User: The target is a bacterial transcriptional activator domain-containing protein from unclassified Bacteroidota, possibly just one domain of it. The binder is an 85-residue minibinder.

Target sequence: MGLFQEIELQAQQDTDPQSLLSLIDQLSTLIAQSDEPVNMLRLRAAIWVKLDEKGKAINDYREMLILNPEDEEAATQIQYLQTILRYNNTDIYANPNTNMDPWLE

Starting binder: SNKLDEKLKQRVIELAIEMEKKVSPDLRETVRAYRLRFKKLFKENDIEKALEAYEDMLEYFEVQPDYEVIEDIIEDIKRVLDMLQ

Predicted structure:
Amino acid sequence: MGLFQEIELQAQQDTDPQSLLSLIDQLSTLIAQSDEPVNMLRLRAAIWVKLDEKGKAINDYREMLILNPEDEEAATQIQYLQTILRYNNTDIYANPNTNMDPWLE
Amino acid sequence: SNKLDEKLKQRVIELAIEMEKKVSPDLRETVRAYRLRFKKLFKENDIEKALEAYEDMLEYFEVQPDYEVIEDIIEDIKRVLDMLQ
């Protein structure tokens, strides 16, 4: 079993935020080294969702769309998470900026 | 010749990697994602679609401080690609 598959199994079982953040760090290293990081990005987005970091999850799904603009799963997840953020758009979830936060529109 | 073509193709790849190294650290993952799309299409010999990846990136980064560095290198890539045509 490879390192990615071990991270995937641990992410399914872990609920501790510090453990999940450690998995994200490991996964980020793998993403930086991979020529085909789409499955790693999907897992990192899923872990961000478990951590209630919807903005960071959206960023990972957007990187999947950069890799393949026809990635319908990534597009669907972005729309879903953006809808939740707009419904709950308070000062906690709002992240206004010019080009660094197109995700909230 | 085939040797010239290989040299020009290698130069395109080197420029793409150079661009990623020159941008701010917080932008590198995004620029790398565009490079991976470009590289795949370039290896498939779909030059027009490969360039569209970088045109999309320019549009995304239009107001970012790194725009000029990105634009300059993409123009260099286009010049090399014109020599392959």
């Amino acid at each position: 079993m490879g390192l990615f598959q071990e991270i995937e199994l641990q992410a399914q079982q872990d609920t501790d935020p510090q453990s999940l953040l450690s998995l994200i760090d490991q996964l980020s290293t793998l993403i930086a080294q991979s020529d085909e990081p789409v499955n790693m990005l999907r897992l990192r987005a899923a872990i961000w969702v478990k951590l209630d970091e919807k903005g960071k999850a959206i960023n990972d799904y957007r990187e999947m769309l950069i890799l393949n603009p026809e990635d319908e799963e990534a597009a669907t997840q972005i729309q879903y998470l953006q809808t939740i953020l707009r419904y709950n758009n308070t000062d906690i979830y709002a992240n206004p900026n010019t080009n660094m936060d197109p995700w909230l529109e | 010749s085939n040797k010239l073509d290989e040299k020009l193709k290698q130069r395109v790849i080197e420029l793409a990697i150079e661009m990623e190294k020159k941008v701010s650290p917080d932008l590198r993952e995004t620029v790398r994602a565009y490079r991976l799309r470009f590289k795949k299409l370039f290896k498939e010999n779909d030059i027009e679609k490969a360039l569209e990846a970088y045109e999309d990136m320019l549009e995304y980064f239009e107001v970012q401080p790194d725009y000029e560095v990105i634009e300059d290198i993409i123009e260099d890539i286009k010049r090399v690609l014109d020599m392959l045509q």

What is the site like?

Advisor: The target offers a nonpolar patch around I66, L67 and P69, a charged area with R44, D60 and E63, and a stretch from I31 to P37 that runs from a helix into a loop. The binder meets them with its second helix. All structures and binding outcomes here are computed predictions, not measurements.

User: Take R to F at position 37. The binder's arginine hydrogen-bonds to the backbone of target I66 and lies against L67 and P69. What happens?

Advisor: The mutant ranks about level with the starting design, which remains the parent. The ring keeps the contacts with L67 and P69 but cannot form the hydrogen bond. Elsewhere, binder E29 stops packing against target E63, and binder K39 loses its salt bridge to target D35. Nonpolar contact seems sufficient at position 37 in this setting.

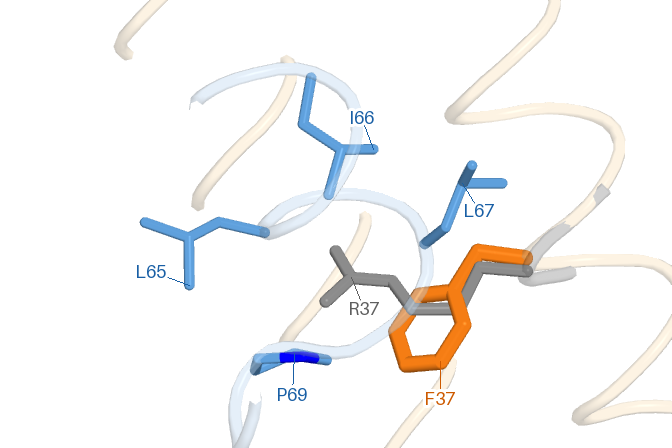
R to F at position 37 near target I66, L67 and P69, with the old side chain gray, the new one orange and target residues blue. Only one of the repeated predictions is pictured each time, with dashes for its possible hydrogen bonds; a bond that most other predictions lack is treated as absent in the text.

User: What about E to L at position 29? The glutamate forms a salt bridge with target R44 and rests against E63, though the negative charges of both D60 and E63 are close.

Advisor: The modelled interface deteriorates sharply, and no reliable binding pose emerges. Leucine removes the possible repulsion, but also the salt bridge, which probably matters more.

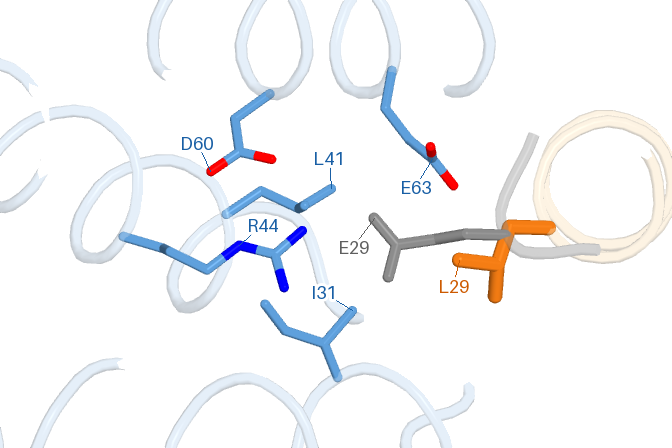
E to L at position 29, with target R44, D60 and E63.

User: And E to Q at position 29, replacing that same partner of target R44 with an amide?

Advisor: It ranks lower than the parent. Glutamine packs against target E63 and hydrogen-bonds to it. Binder A33 also reaches E63, and binder Y60 bonds to the backbone of target M100. These gains apparently cannot make up for the missing salt bridge.

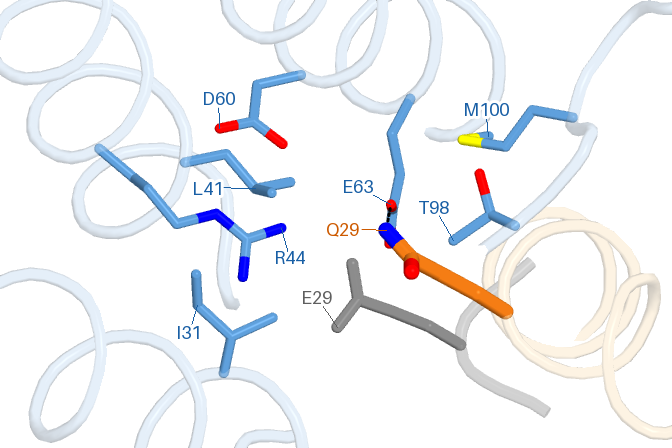
E to Q at position 29, with target R44, E63 and M100.

User: How does R to E at position 37 fare, reversing the charge of the residue beside target I66, L67 and P69?

Advisor: This mutant ranks much lower, with no dependable pose. Glutamate cannot donate a hydrogen bond to the backbone, and its short, charged side chain is likely a poor cover for a nonpolar patch.

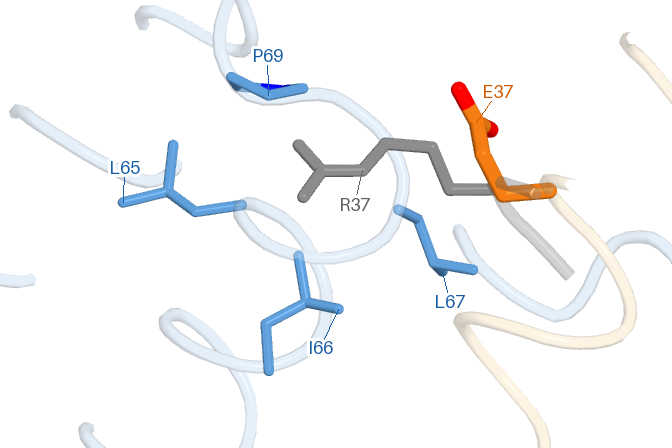
R to E at position 37, laid onto the parent's pose, with target I66, L67 and P69.

User: Suppose the mutation is E to I at position 29, again in place of the salt bridge to target R44?

Advisor: The modelled interface deteriorates severely, and the binder cannot be placed with confidence. Like leucine, isoleucine presumably leaves the target's charged groups facing a side chain that cannot pair with them.

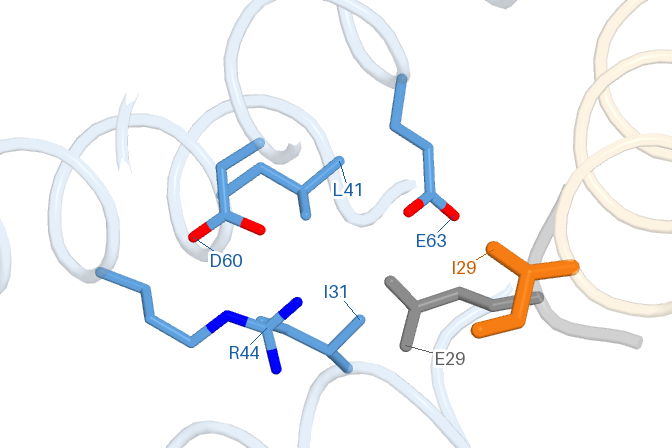
E to I at position 29, with target R44, D60 and E63.

User: Binder A33 sits against target I66 and L67. What does A to G at position 33 do?

Advisor: The mutant ranks lower. Glycine only grazes those residues, and binder E29 no longer packs against target E63. Removing the methyl group probably leaves a gap, and glycine may also loosen the helix.

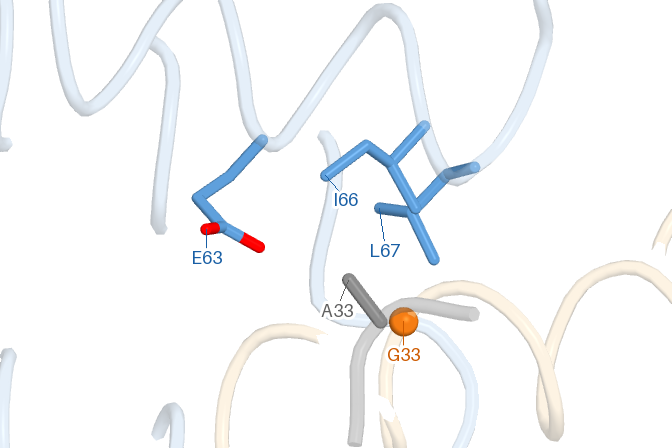
A to G at position 33, with target E63, I66 and L67.

User: And A to V at position 33, putting a larger group where alanine meets target I66 and L67?

Advisor: The modelled interface improves, and this mutant becomes the parent. Valine keeps both contacts and extends to target E63, while binder E29 gains contact with target I31. Binder R37 no longer packs against L67, and binder K39 loses its salt bridge to D35. The trend from glycine through alanine to valine suggests that filling this space pays.

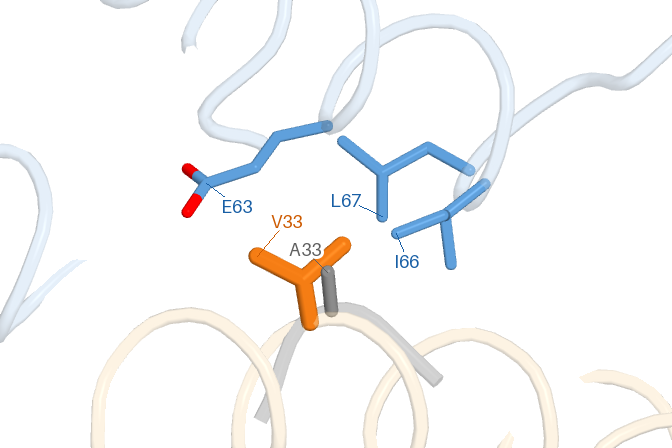
A to V at position 33, with target E63, I66 and L67.

User: With V33 in place, binder R37 bonds to the backbone of target I66 and touches P69. What does R to F at position 37 do now?

Advisor: It ranks far below the parent and yields no trustworthy pose, although the same mutation was neutral earlier. Valine, one helical turn away, may shift the fit so that a rigid ring no longer suits, but the contacts do not settle this. A tolerated mutation needs rechecking when its neighbours change.

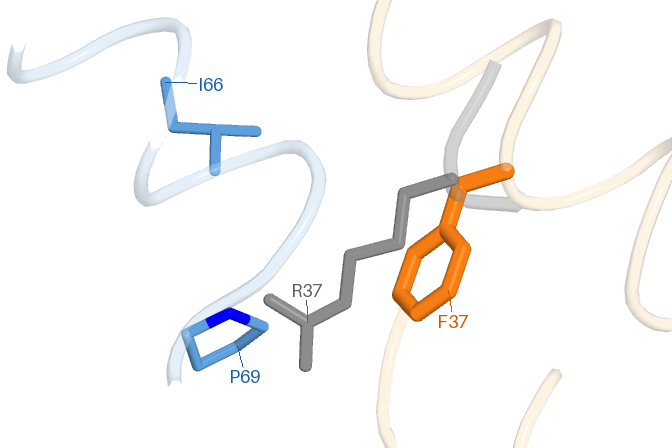
R to F at position 37, laid onto the V33 parent's pose, with target I66 and P69.

User: Consider R to K at position 32. The binder's arginine hydrogen-bonds to the backbone of target I31, A32 and S34, and forms a salt bridge with D35.

Advisor: The ranking is essentially unchanged, so the parent stays. Lysine keeps the bonds to target A32 and S34 and packs against A32, while the links to I31 and D35 disappear. A long, positive hydrogen-bond donor seems to be enough here.

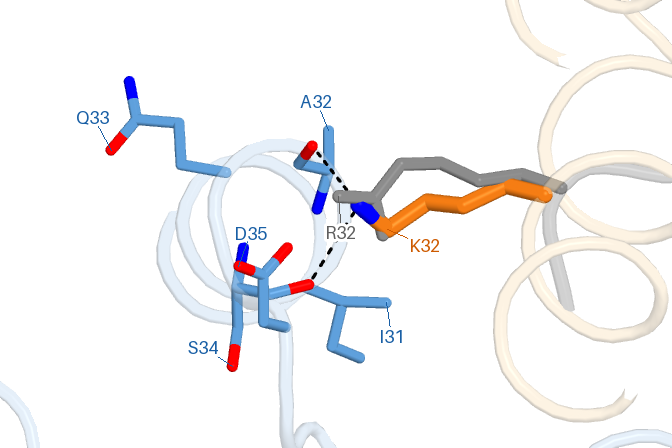
R to K at position 32, with target I31, A32, S34 and D35.

User: What of E to W at position 29? In this parent, the glutamate touches target I31 and E63 as well as pairing with R44.

Advisor: The mutant drops far down the ranking, without a credible pose. Tryptophan offers R44 no negative charge, and its bulk may be hard to accommodate.

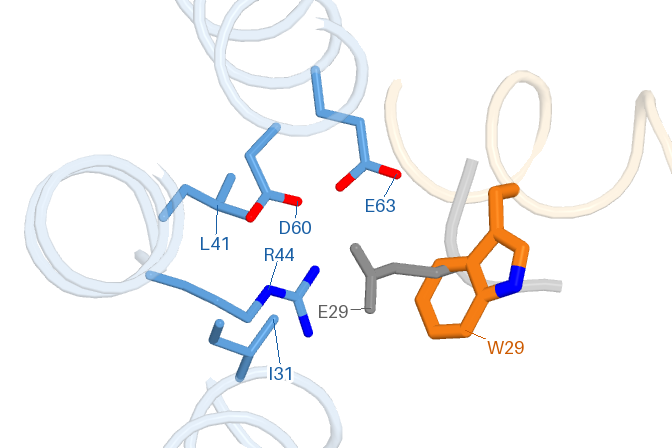
E to W at position 29, with target I31, R44 and E63.

User: How about E to H at position 29, a smaller, polar ring in place of the glutamate that meets target I31, R44 and E63?

Advisor: The modelled interface deteriorates markedly. Histidine just brushes target E63, and the salt bridge is gone. Binder R37 gains packing and a backbone hydrogen bond with target L67, yet the mutant still falls well short. Polarity alone does not appear to replace the charge.

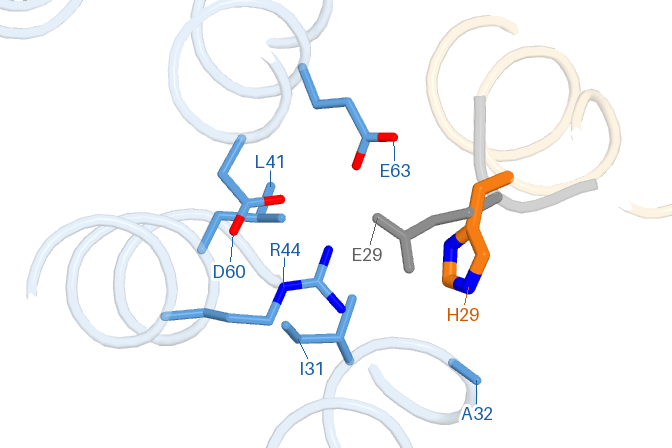
E to H at position 29, with target I31, R44 and E63.

User: Then E to K at position 29? The glutamate pairs with target R44 but has the acidic D60 and E63 nearby.

Advisor: Lysine ranks much lower, and the prediction finds no convincing pose. It could in principle pair with those acids, but it replaces attraction to R44 with likely repulsion. R44 seems to set the charge preference here.

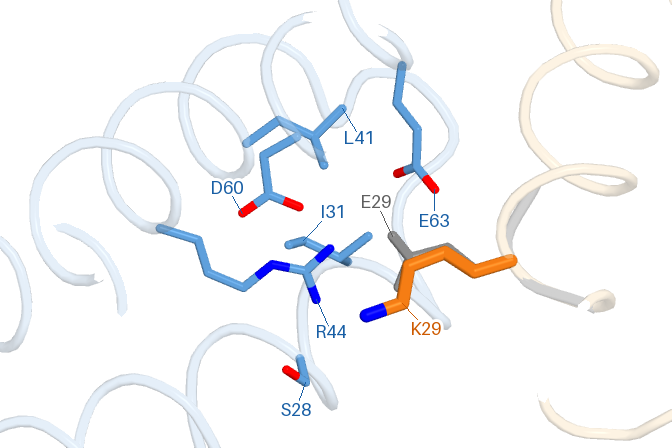
E to K at position 29, laid onto the parent's pose, with target R44, D60 and E63.

User: Binder P65 lies in a loop and has no stable contact with the target. What comes of P to E at position 65?

Advisor: The modelled interface improves greatly, and the mutant becomes the parent, carrying V33 and E65. The glutamate makes no lasting target contact either. However, binder R37 now packs against target I66 and L67, and hydrogen-bonds to the backbone of L67. The effect is probably indirect, perhaps through the loop's shape or the binder's charge. The contacts alone do not explain it, since similar R37 gains accompanied the histidine mutant.

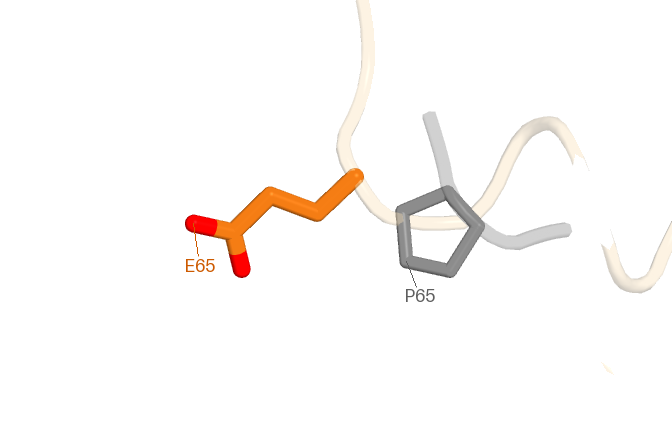
P to E at position 65, with no target residue close enough to be drawn.

User: Binder L36 nestles against target D35, P37 and L67. What about L to I at position 36?

Advisor: The two rank about equally, and the parent keeps its leucine. Isoleucine touches the same target residues, suggesting that nonpolar bulk of this size matters more than where it branches.

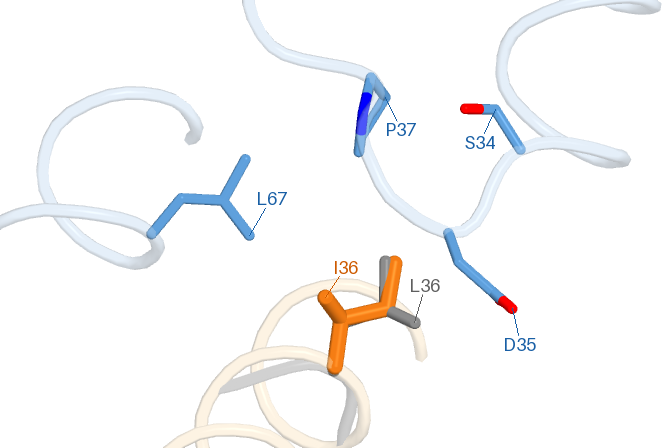
L to I at position 36, with target D35, P37 and L67.

User: And R to Y at position 37? The arginine now lies across target I66, L67 and P69 and bonds to the backbone of L67.

Advisor: A steep deterioration of the modelled interface follows, leaving the pose uncertain. Tyrosine can donate a hydrogen bond, but its stiff ring probably cannot follow arginine's path. That agrees with phenylalanine's result once V33 is present.

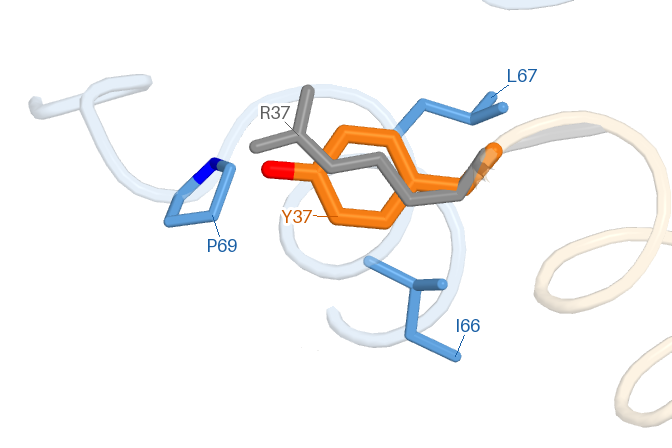
R to Y at position 37, laid onto the parent's pose, with target I66, L67 and P69.

User: What does R to V at position 32 do? Here the binder's arginine bonds to the backbone of target I31, A32 and S34 and packs against A32.

Advisor: The mutant ranks lower and is not kept. Valine makes no consistent contact with the target, presumably because it lacks both the reach and the donor groups that arginine and lysine share.

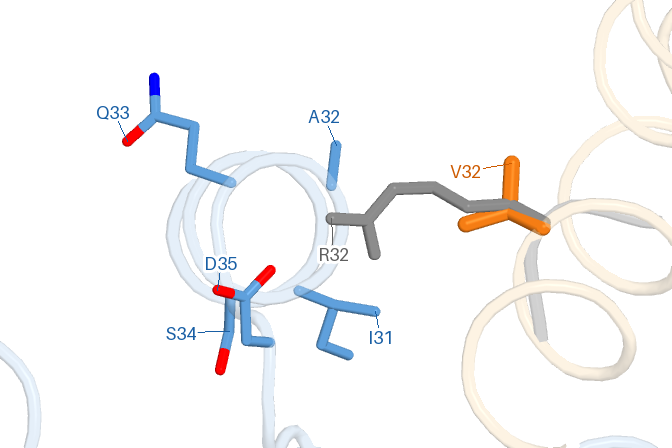
R to V at position 32, with target I31, A32 and S34.

User: Which design is best overall, and what does this target want?

Advisor: The best combines A to V at position 33 with P to E at position 65. It ranks far above the start, and its interface is predicted with confidence.

Final binder: SNKLDEKLKQRVIELAIEMEKKVSPDLRETVRVYRLRFKKLFKENDIEKALEAYEDMLEYFEVQEDYEVIEDIIEDIKRVLDMLQ

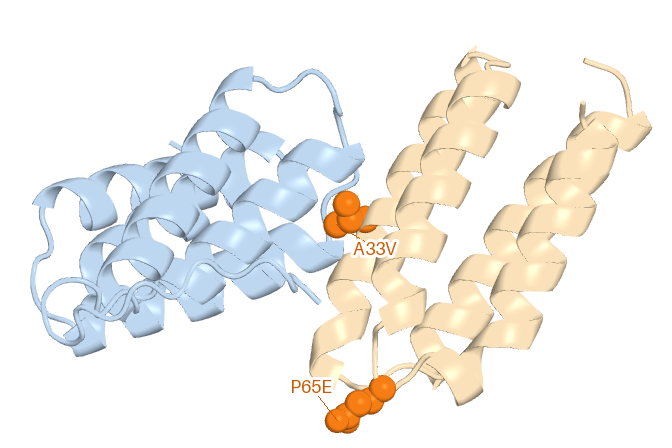
The whole final complex, with the target pale blue, the binder pale orange and the side chains changed from the start as orange spheres.

The predictions favor an interface carried by the binder's second helix. Position 29 wants glutamate opposite target R44, and position 32 a long donor, arginine or lysine, for the backbone around target A32. Valine suits position 33 against target I66 and L67, while leucine or isoleucine serves at 36. Position 37 favors arginine, which combines packing with a backbone hydrogen bond. Binder T30 bonds to target E63 and binder Y34 rests on I66, though neither is tested by mutation. Away from the interface, glutamate is preferred to proline at 65.

The predictions argue against removing or reversing the charge at 29, a short nonpolar residue at 32, glycine at 33, and glutamate at 37. Phenylalanine and tyrosine at 37 are also disfavored when valine occupies 33.